Side-chain substitutions in a minibinder against a cupin

The target is a cupin, a member of a protein family known for its β-barrel fold. The sequence used may be a single domain of the protein: MNLKSTDEFISAIRLVNNADGTSTFETGKIPTLKPMNTTAFWISNTTEEWEKKMHTAPRRQYVVTLKGNIRFKVSNGSTFDIQPGIILLAEDVEGEGHSWEIEEGEKWERLYIPIAGDAESFFIQDPE

The starting design is a 63-residue minibinder: RKLETPTFNFRGLTREQAIKWLKQQAKFLGISDEDLNELLKQVEELDFESPIVQVTLERWVNQ

In silico complex, binder last:
Amino acid sequence: MNLKSTDEFISAIRLVNNADGTSTFETGKIPTLKPMNTTAFWISNTTEEWEKKMHTAPRRQYVVTLKGNIRFKVSNGSTFDIQPGIILLAEDVEGEGHSWEIEEGEKWERLYIPIAGDAESFFIQDPE
Amino acid sequence: RKLETPTFNFRGLTREQAIKWLKQQAKFLGISDEDLNELLKQVEELDFESPIVQVTLERWVNQ
């Protein structure tokens, strides 16, 4: 399997919903050097306790982690970890959503970068 | 009793998007109709052009 040089992509994980409204995730990548328009993005280092329960993304967005190791969980209990070097693409804007946890005392520093409505995310899912 | 103060942040959303999303989270979190109405009243008063676009629910819960 050879898509392109690994130097042309950044690892990513996509949160998405199945047709029945349950959530799942897909591993993959996003190509570098693609221009992406956004009107504003935000930096955050705060979290809310309710976010550790199931919730949905407020909109399609990239979440770029600068510091932290965060474990996400989807509907069937499957988990994945997000840390620097892995872009989270949150597209679970309806349905059951996701939860996440982080070790006590750890900070999650990240950017939230909105993706306009039907704009392309450039996510390329890994093959089975 | 313990006071909980969950905060919901709407940066980057329109008022309509914030209302839709807030109602969705309220359903998942089991927030009462009374508490949801309080949050929605706060949303009506928000300036969505402000750098701070959030609402907070103050509620007492049994321990």
């Amino acid at each position: 399997m050879n898509l392109k040089s690994t130097d042309e992509f950044i690892s990513a994980i996509r949160l998405v919903n199945n047709a029945d409204g349950t959530s799942t995730f897909e591993t993959g990548k996003i190509p570098t050097l693609k221009p992406m328009n956004t009107t504003a993005f935000w930096i955050s280092n705060t979290t809310e306790e309710w976010e550790k329960k199931m919730h949905t993304a407020p909109r399609r967005q990239y979440v770029v982690t600068l510091k932290g190791n965060i474990r996400f969980k989807v509907s069937n209990g499957s988990t994945f970890d997000i840390q620097p070097g892995i872009i989270l693409l949150a597209e679970d804007v309806e349905g059951e959503g996701h939860s996440w946890e982080i070790e006590e005392g750890e900070k999650w520093e990240r950017l939230y970068i909105p993706i306009a409505g039907d704009a392309e995310s450039f996510f390329i899912q890994d093959p089975e | 009793r313990k006071l909980e103060t969950p905060t919901f942040n709407f940066r980057g959303l329109t008022r309509e998007q914030a209302i839709k999303w807030l109602k969705q989270q309220a359903k998942f979190l089991g927030i009462s109709d009374e508490d949801l109405n309080e949050l929605l009243k706060q949303v009506e008063e928000l300036d969505f052009e402000s750098p701070i676009v959030q609402v907070t629910l103050e509620r007492w819960v049994n321990q």

The site on the target includes Trp42 on a strand, Trp50 in a helix, a loop running from Lys53 to Arg59, and another loop around Glu94. All structures and binding effects described here are inferred by computation, and none has been observed experimentally. Each round modifies the current lead, the best design so far, and is compared with it. Substitutions are always in the binder, and they carry forward only when the variant becomes the lead.

Round 1 puts methionine in place of Thr7, and the variant is far inferior by the score. Thr7, in the binder's first strand, makes backbone hydrogen bonds to target Glu48 and Trp50, whereas the variant has no reliable bound model. The β-branched threonine may help hold the strand in shape for those bonds.

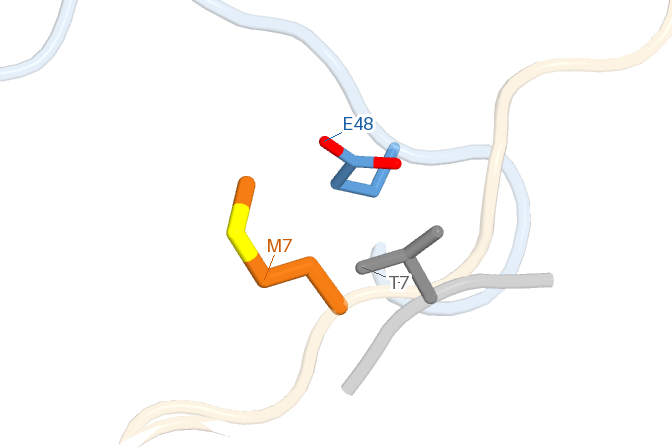
Methionine (orange) in place of binder Thr7 (gray), with target Glu48 (blue). Each close-up shows one of several predicted models, with close polar atoms joined by dashes; the text goes by what most predictions agree on, which may be fewer bonds.

Round 2, with glutamine in place of Pro6, is predicted to destabilize the complex greatly. This first-strand proline only grazes target Glu48 and Trp50, yet the variant cannot be placed with confidence. Such light contacts do not explain so large a loss.

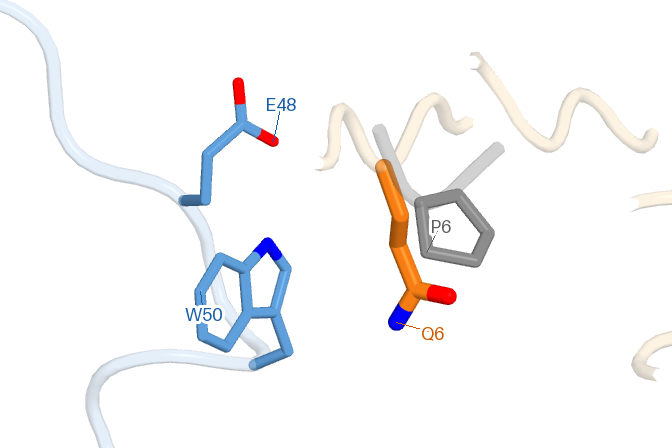
Glutamine in place of binder Pro6, with target Glu48 and Trp50.

Round 3 puts glutamate in place of both Arg11 and Gln24, and is inferior by the score. In the lead, first-strand Arg11 rests against target Trp42 and makes a backbone hydrogen bond to target Arg59, while Gln24 in the first helix hydrogen-bonds to target Thr56. The variant's pose is uncertain, and the two effects cannot be separated.

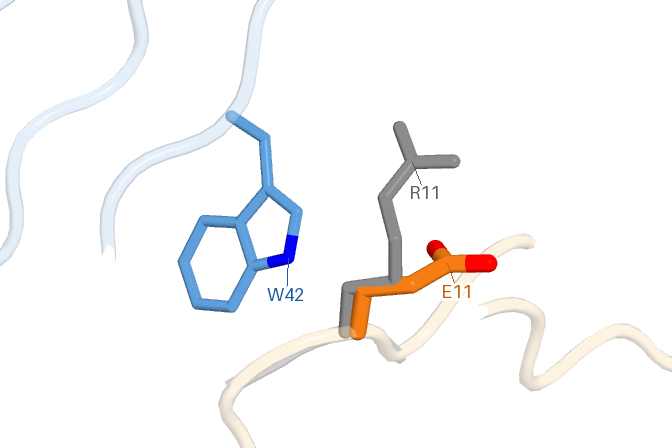
Glutamate in place of binder Arg11, laid onto the earlier design's pose, with target Trp42.

In round 4, arginine in place of Lys20 is predicted to destabilize the complex. The lysine forms a salt bridge from the first helix to target Glu94. Arginine keeps the charge but yields no dependable pose, so the shape of the charged group may matter too.

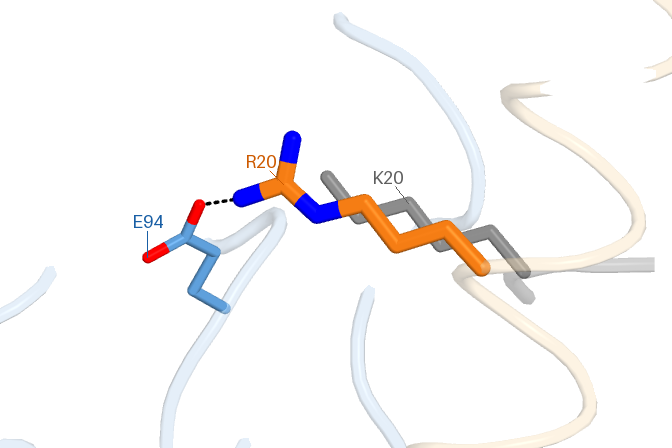
Arginine in place of binder Lys20, with target Glu94.

Round 5 tries valine in place of Phe8, which is far inferior by the score. The phenylalanine extends from the first strand to lie against target Trp50. No convincing pose emerges with valine, which is probably too short to stand in for the ring.

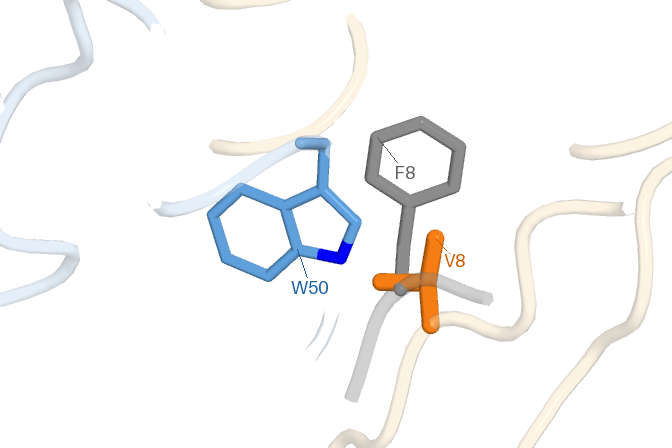
Valine in place of binder Phe8, with target Trp50.

Round 6 combines valine in place of Pro6 with phenylalanine in place of Leu13, and is predicted to destabilize the complex severely. Leu13, in a binder loop, sits against target Pro58 and Arg59, and the variant has no clear placement. A ring might crowd that spot, but the change at position 6 could also be responsible.

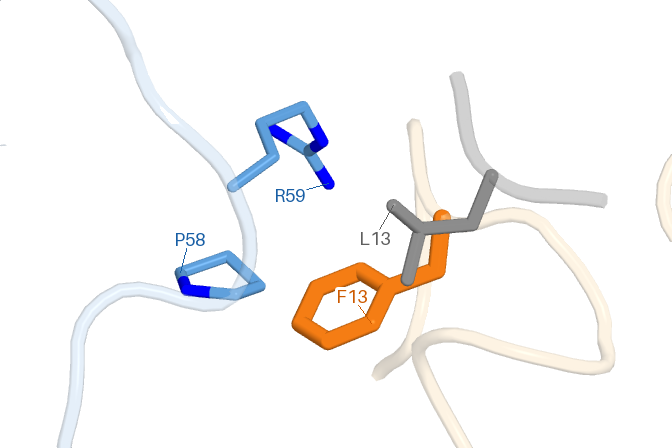
Phenylalanine in place of binder Leu13, with target Pro58 and Arg59.

In round 7, tryptophan in place of Arg11 is about level by the score and is not kept. Like arginine, it lies against target Trp42 and makes the backbone hydrogen bond to target Arg59. A positive charge therefore seems dispensable here.

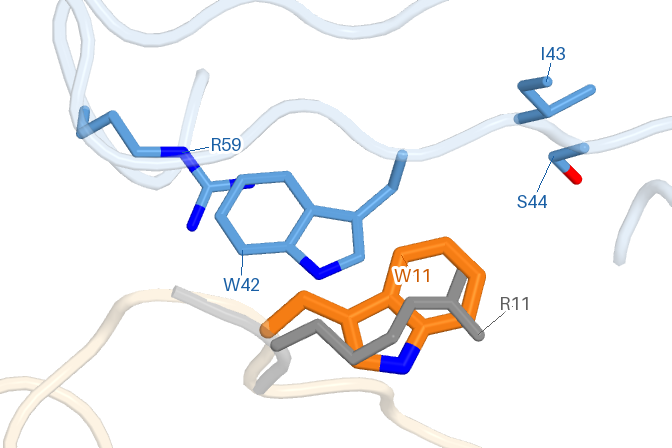
Tryptophan in place of binder Arg11, with target Trp42, Ile43, Ser44 and Arg59.

Round 8 puts asparagine in place of Gln25, and the variant is far superior by the score, becoming the current lead. From the first helix, either amide hydrogen-bonds to the backbone and side chain of target Thr56, but asparagine also contacts target His55. Binder Trp21 now meets that histidine too, binder Gln24 bonds to the backbone of target Val93, and binder Gly12 gains a backbone hydrogen bond to target Arg59. Being one methylene shorter, asparagine may draw the helix closer to the target loop.

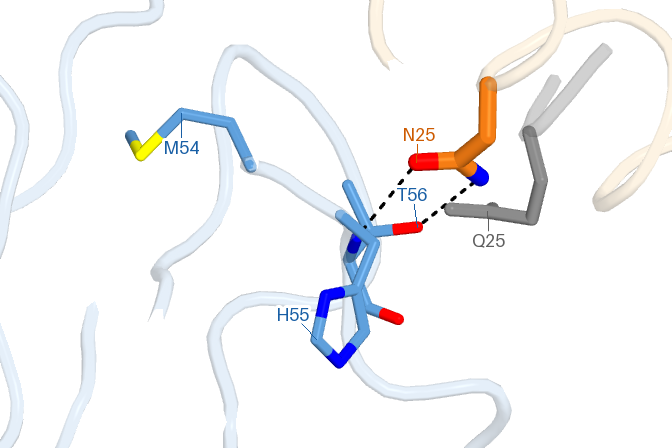
Asparagine in place of binder Gln25, with target Met54, His55 and Thr56.

Round 9, with arginine in place of Lys20 and asparagine in place of Trp21, is predicted to destabilize the complex greatly. In the lead, first-helix Trp21 touches target Trp50, His55 and Pro58 and hydrogen-bonds to target Thr56. The variant lacks a trustworthy pose. Losing the large indole is plausibly costly, although arginine at position 20 is already unfavorable alone.

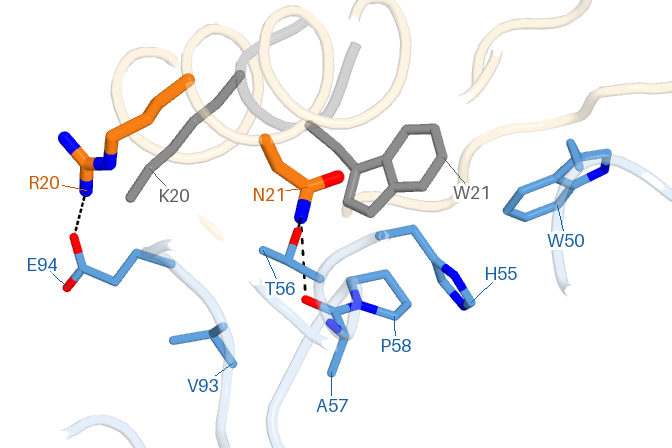
Asparagine in place of binder Trp21 and arginine in place of Lys20, with target Trp50, His55, Thr56, Pro58 and Glu94.

Round 10 pairs glutamine in place of Leu13 with serine in place of Asn25, and is far inferior by the score. How this variant sits on the target is unresolved. Glutamine may suit target Pro58 less well than nonpolar leucine does, and serine may be too short to bond to target Thr56, but neither is tested alone.

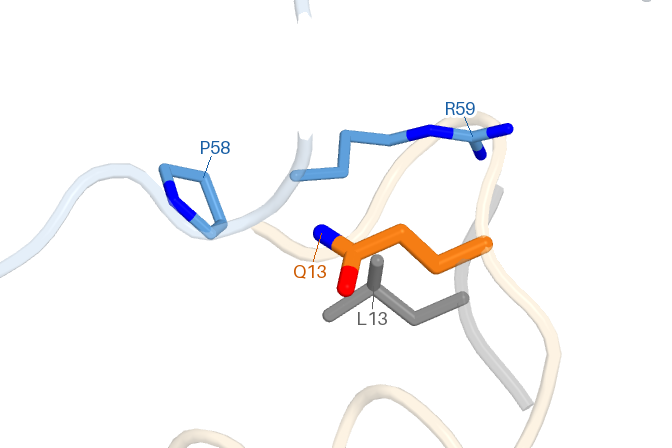
Glutamine in place of binder Leu13, with target Pro58 and Arg59.

In round 11, alanine in place of Arg11 and arginine in place of Leu13 are together predicted to destabilize the complex sharply. Again there is no reliable bound model. Alanine offers little surface to target Trp42, and the new arginine would bring a like charge near target Arg59, so either could contribute.

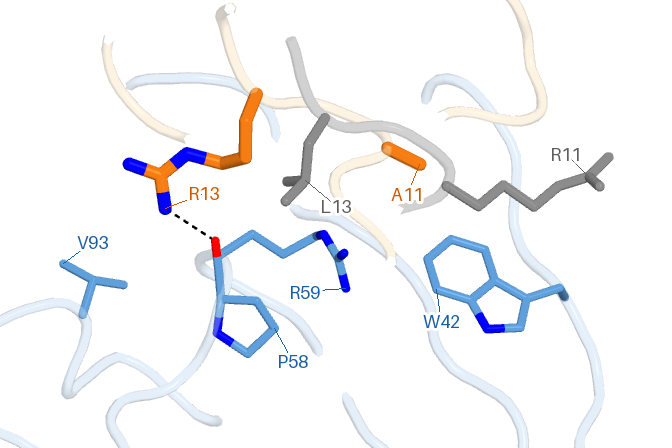
Arginine in place of binder Leu13 and alanine in place of Arg11, with target Trp42, Pro58, Arg59 and Val93.

Round 12 puts serine in place of Phe28 and glutamate in place of Gly30, and is predicted to stabilize the complex. Both join the current lead. Phe28, in the first helix, lies against target Gly95 and Glu96, whereas serine contacts target Met54 and hydrogen-bonds to its backbone. In the following loop, glycine has no lasting contact, while glutamate rests against the oppositely charged target Lys53. The gain may come from either substitution or both.

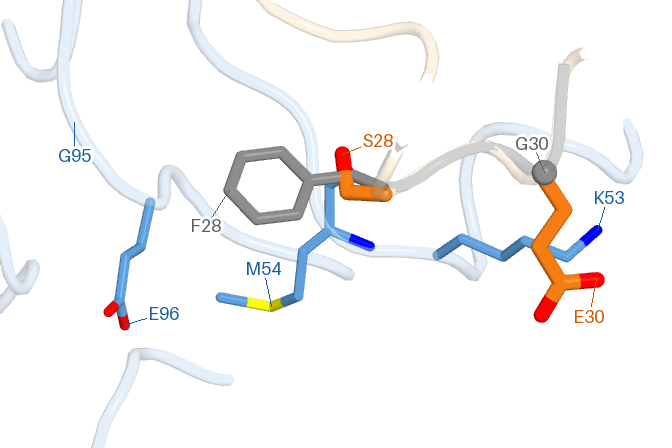
Serine in place of binder Phe28 and glutamate in place of Gly30, with target Lys53, Met54, Gly95 and Glu96.

Round 13, with methionine in place of Phe8 and aspartate in place of Asn25, is far inferior by the score. Methionine still meets target Trp50, and aspartate keeps the hydrogen bonds to target Thr56. Binder Gln24 gains contact with target Glu94, but binder Trp21 and Leu29 lose target His55 and Lys53, respectively. These modest shifts explain the drop only in part, and the missing ring or the cost of burying a charge may add to it.

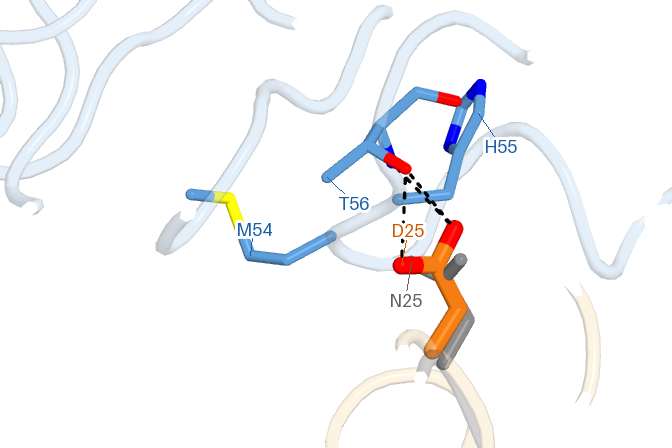
Aspartate in place of binder Asn25, with target Met54, His55 and Thr56.

In round 14, glutamate in place of Lys27 and asparagine in place of Ser28 leave predicted stability about unchanged, and the lead stays. Position 27, in the first helix, has no persistent target contact with either side chain. Asparagine only brushes target Lys53, Met54 and Glu96, and binder Leu29 and Glu30 lose their contact with target Lys53. The contacts do not explain why these losses cost so little.

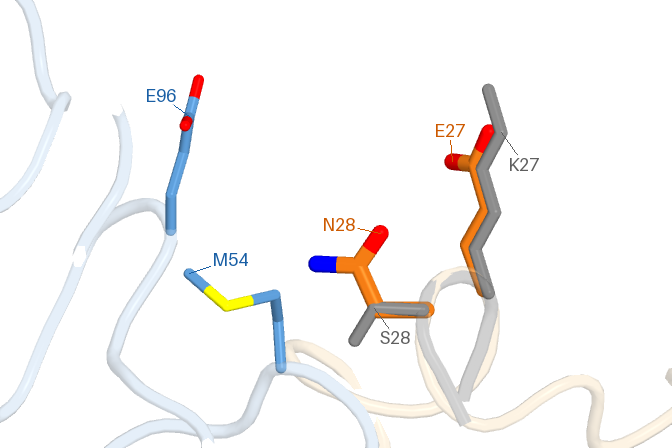
Asparagine in place of binder Ser28 and glutamate in place of Lys27, with target Met54 and Glu96.

Round 15 combines methionine in place of Pro6 with tryptophan in place of Asn9, and is superior by the score, so both enter the current lead. Methionine settles against target Trp50, which proline only skims. Tryptophan reaches target Thr46 and Glu48, where asparagine has no steady partner. Binder Arg11 adds a hydrogen bond to target Ser44 and contact with target Tyr112, and binder Pro51 gains a backbone hydrogen bond to target Trp42, though binder Gln24 loses its bond to target Thr56. Broader packing along the first strand probably helps, but the credit belongs to the pair.

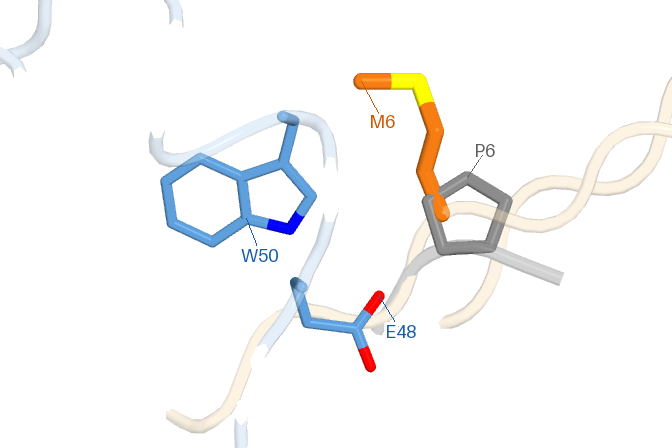
Methionine in place of binder Pro6, with target Glu48 and Trp50.

Round 16 puts aspartate in place of Arg11 and tryptophan in place of Gly12, and is predicted to destabilize the complex. Aspartate touches and hydrogen-bonds to target Trp42 and keeps the backbone bond to target Arg59, but misses target Ser44 and Tyr112. Where the loop glycine makes only glancing contact, tryptophan lies against target Ala40 and Trp42 and makes a backbone bond to target Arg59. Binder Pro51 and Ile52 both lose target Trp42, so the new contacts seem not to repay those lost.

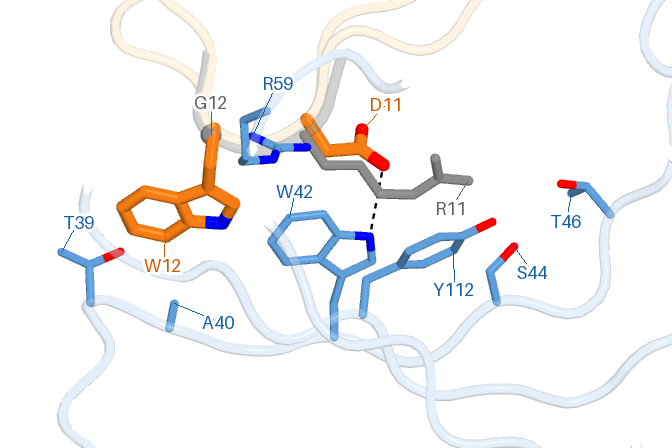
Aspartate in place of binder Arg11 and tryptophan in place of Gly12, with target Ala40, Trp42, Ser44, Arg59 and Tyr112.

In round 17, methionine in place of Pro51 is roughly equal by the score and is not kept. This loop position retains its backbone hydrogen bond to target Trp42 and adds packing against it, without evident benefit.

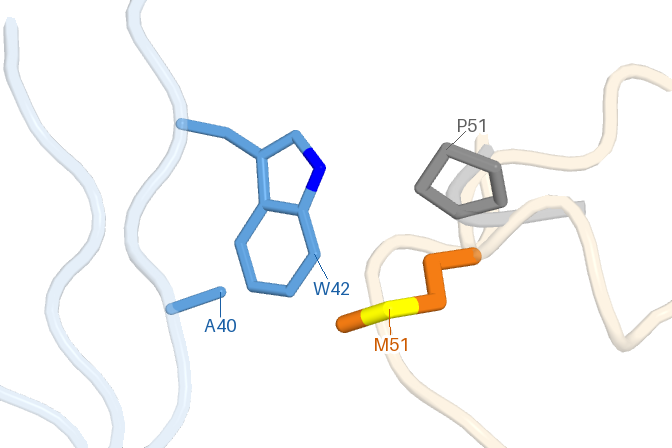
Methionine in place of binder Pro51, with target Ala40 and Trp42.

The best design overall is the lead from round 15, which carries Met6, Trp9, Asn25, Ser28 and Glu30. It is far superior to the start by the score, and its interface is modelled with confidence. Its sequence is: RKLETMTFWFRGLTREQAIKWLKQNAKSLEISDEDLNELLKQVEELDFESPIVQVTLERWVNQ

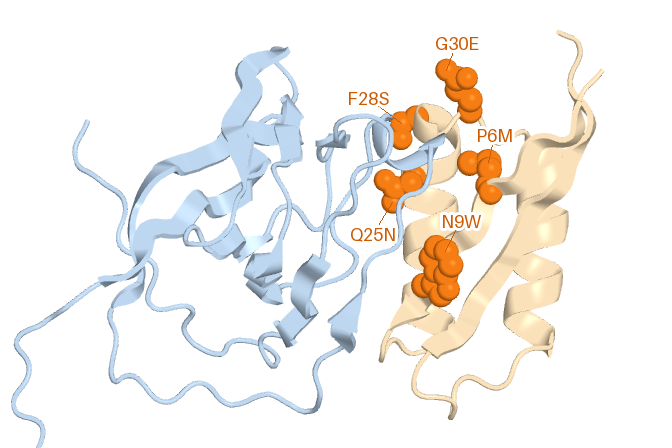
The final complex, with the target in pale blue, the binder in pale orange and side chains that differ from the start as orange spheres.

Against this cupin, the predictions favor a binder that engages target Trp50 and the Lys53 to Arg59 loop with a strand and a helix. On the binder's strand, they favor threonine at 7, an aromatic ring at 8, and methionine at 6 together with tryptophan at 9. Position 11 suits a large side chain against target Trp42, either arginine or tryptophan. Leucine at 13 is best left against target Pro58, though it is only ever changed alongside another residue.

On the binder's helix, the clearest preference is a short, neutral amide at 25 that bonds to target Thr56. The predictions also favor lysine at 20 opposite target Glu94 and, on the evidence of paired substitutions, tryptophan at 21 and serine at 28 with glutamate in the loop at 30. They argue against glutamine at 6, methionine at 7, valine at 8 and arginine at 20. Less certainly, they also argue against acidic or very small residues at 11, polar or aromatic residues at 13, and serine or aspartate at 25.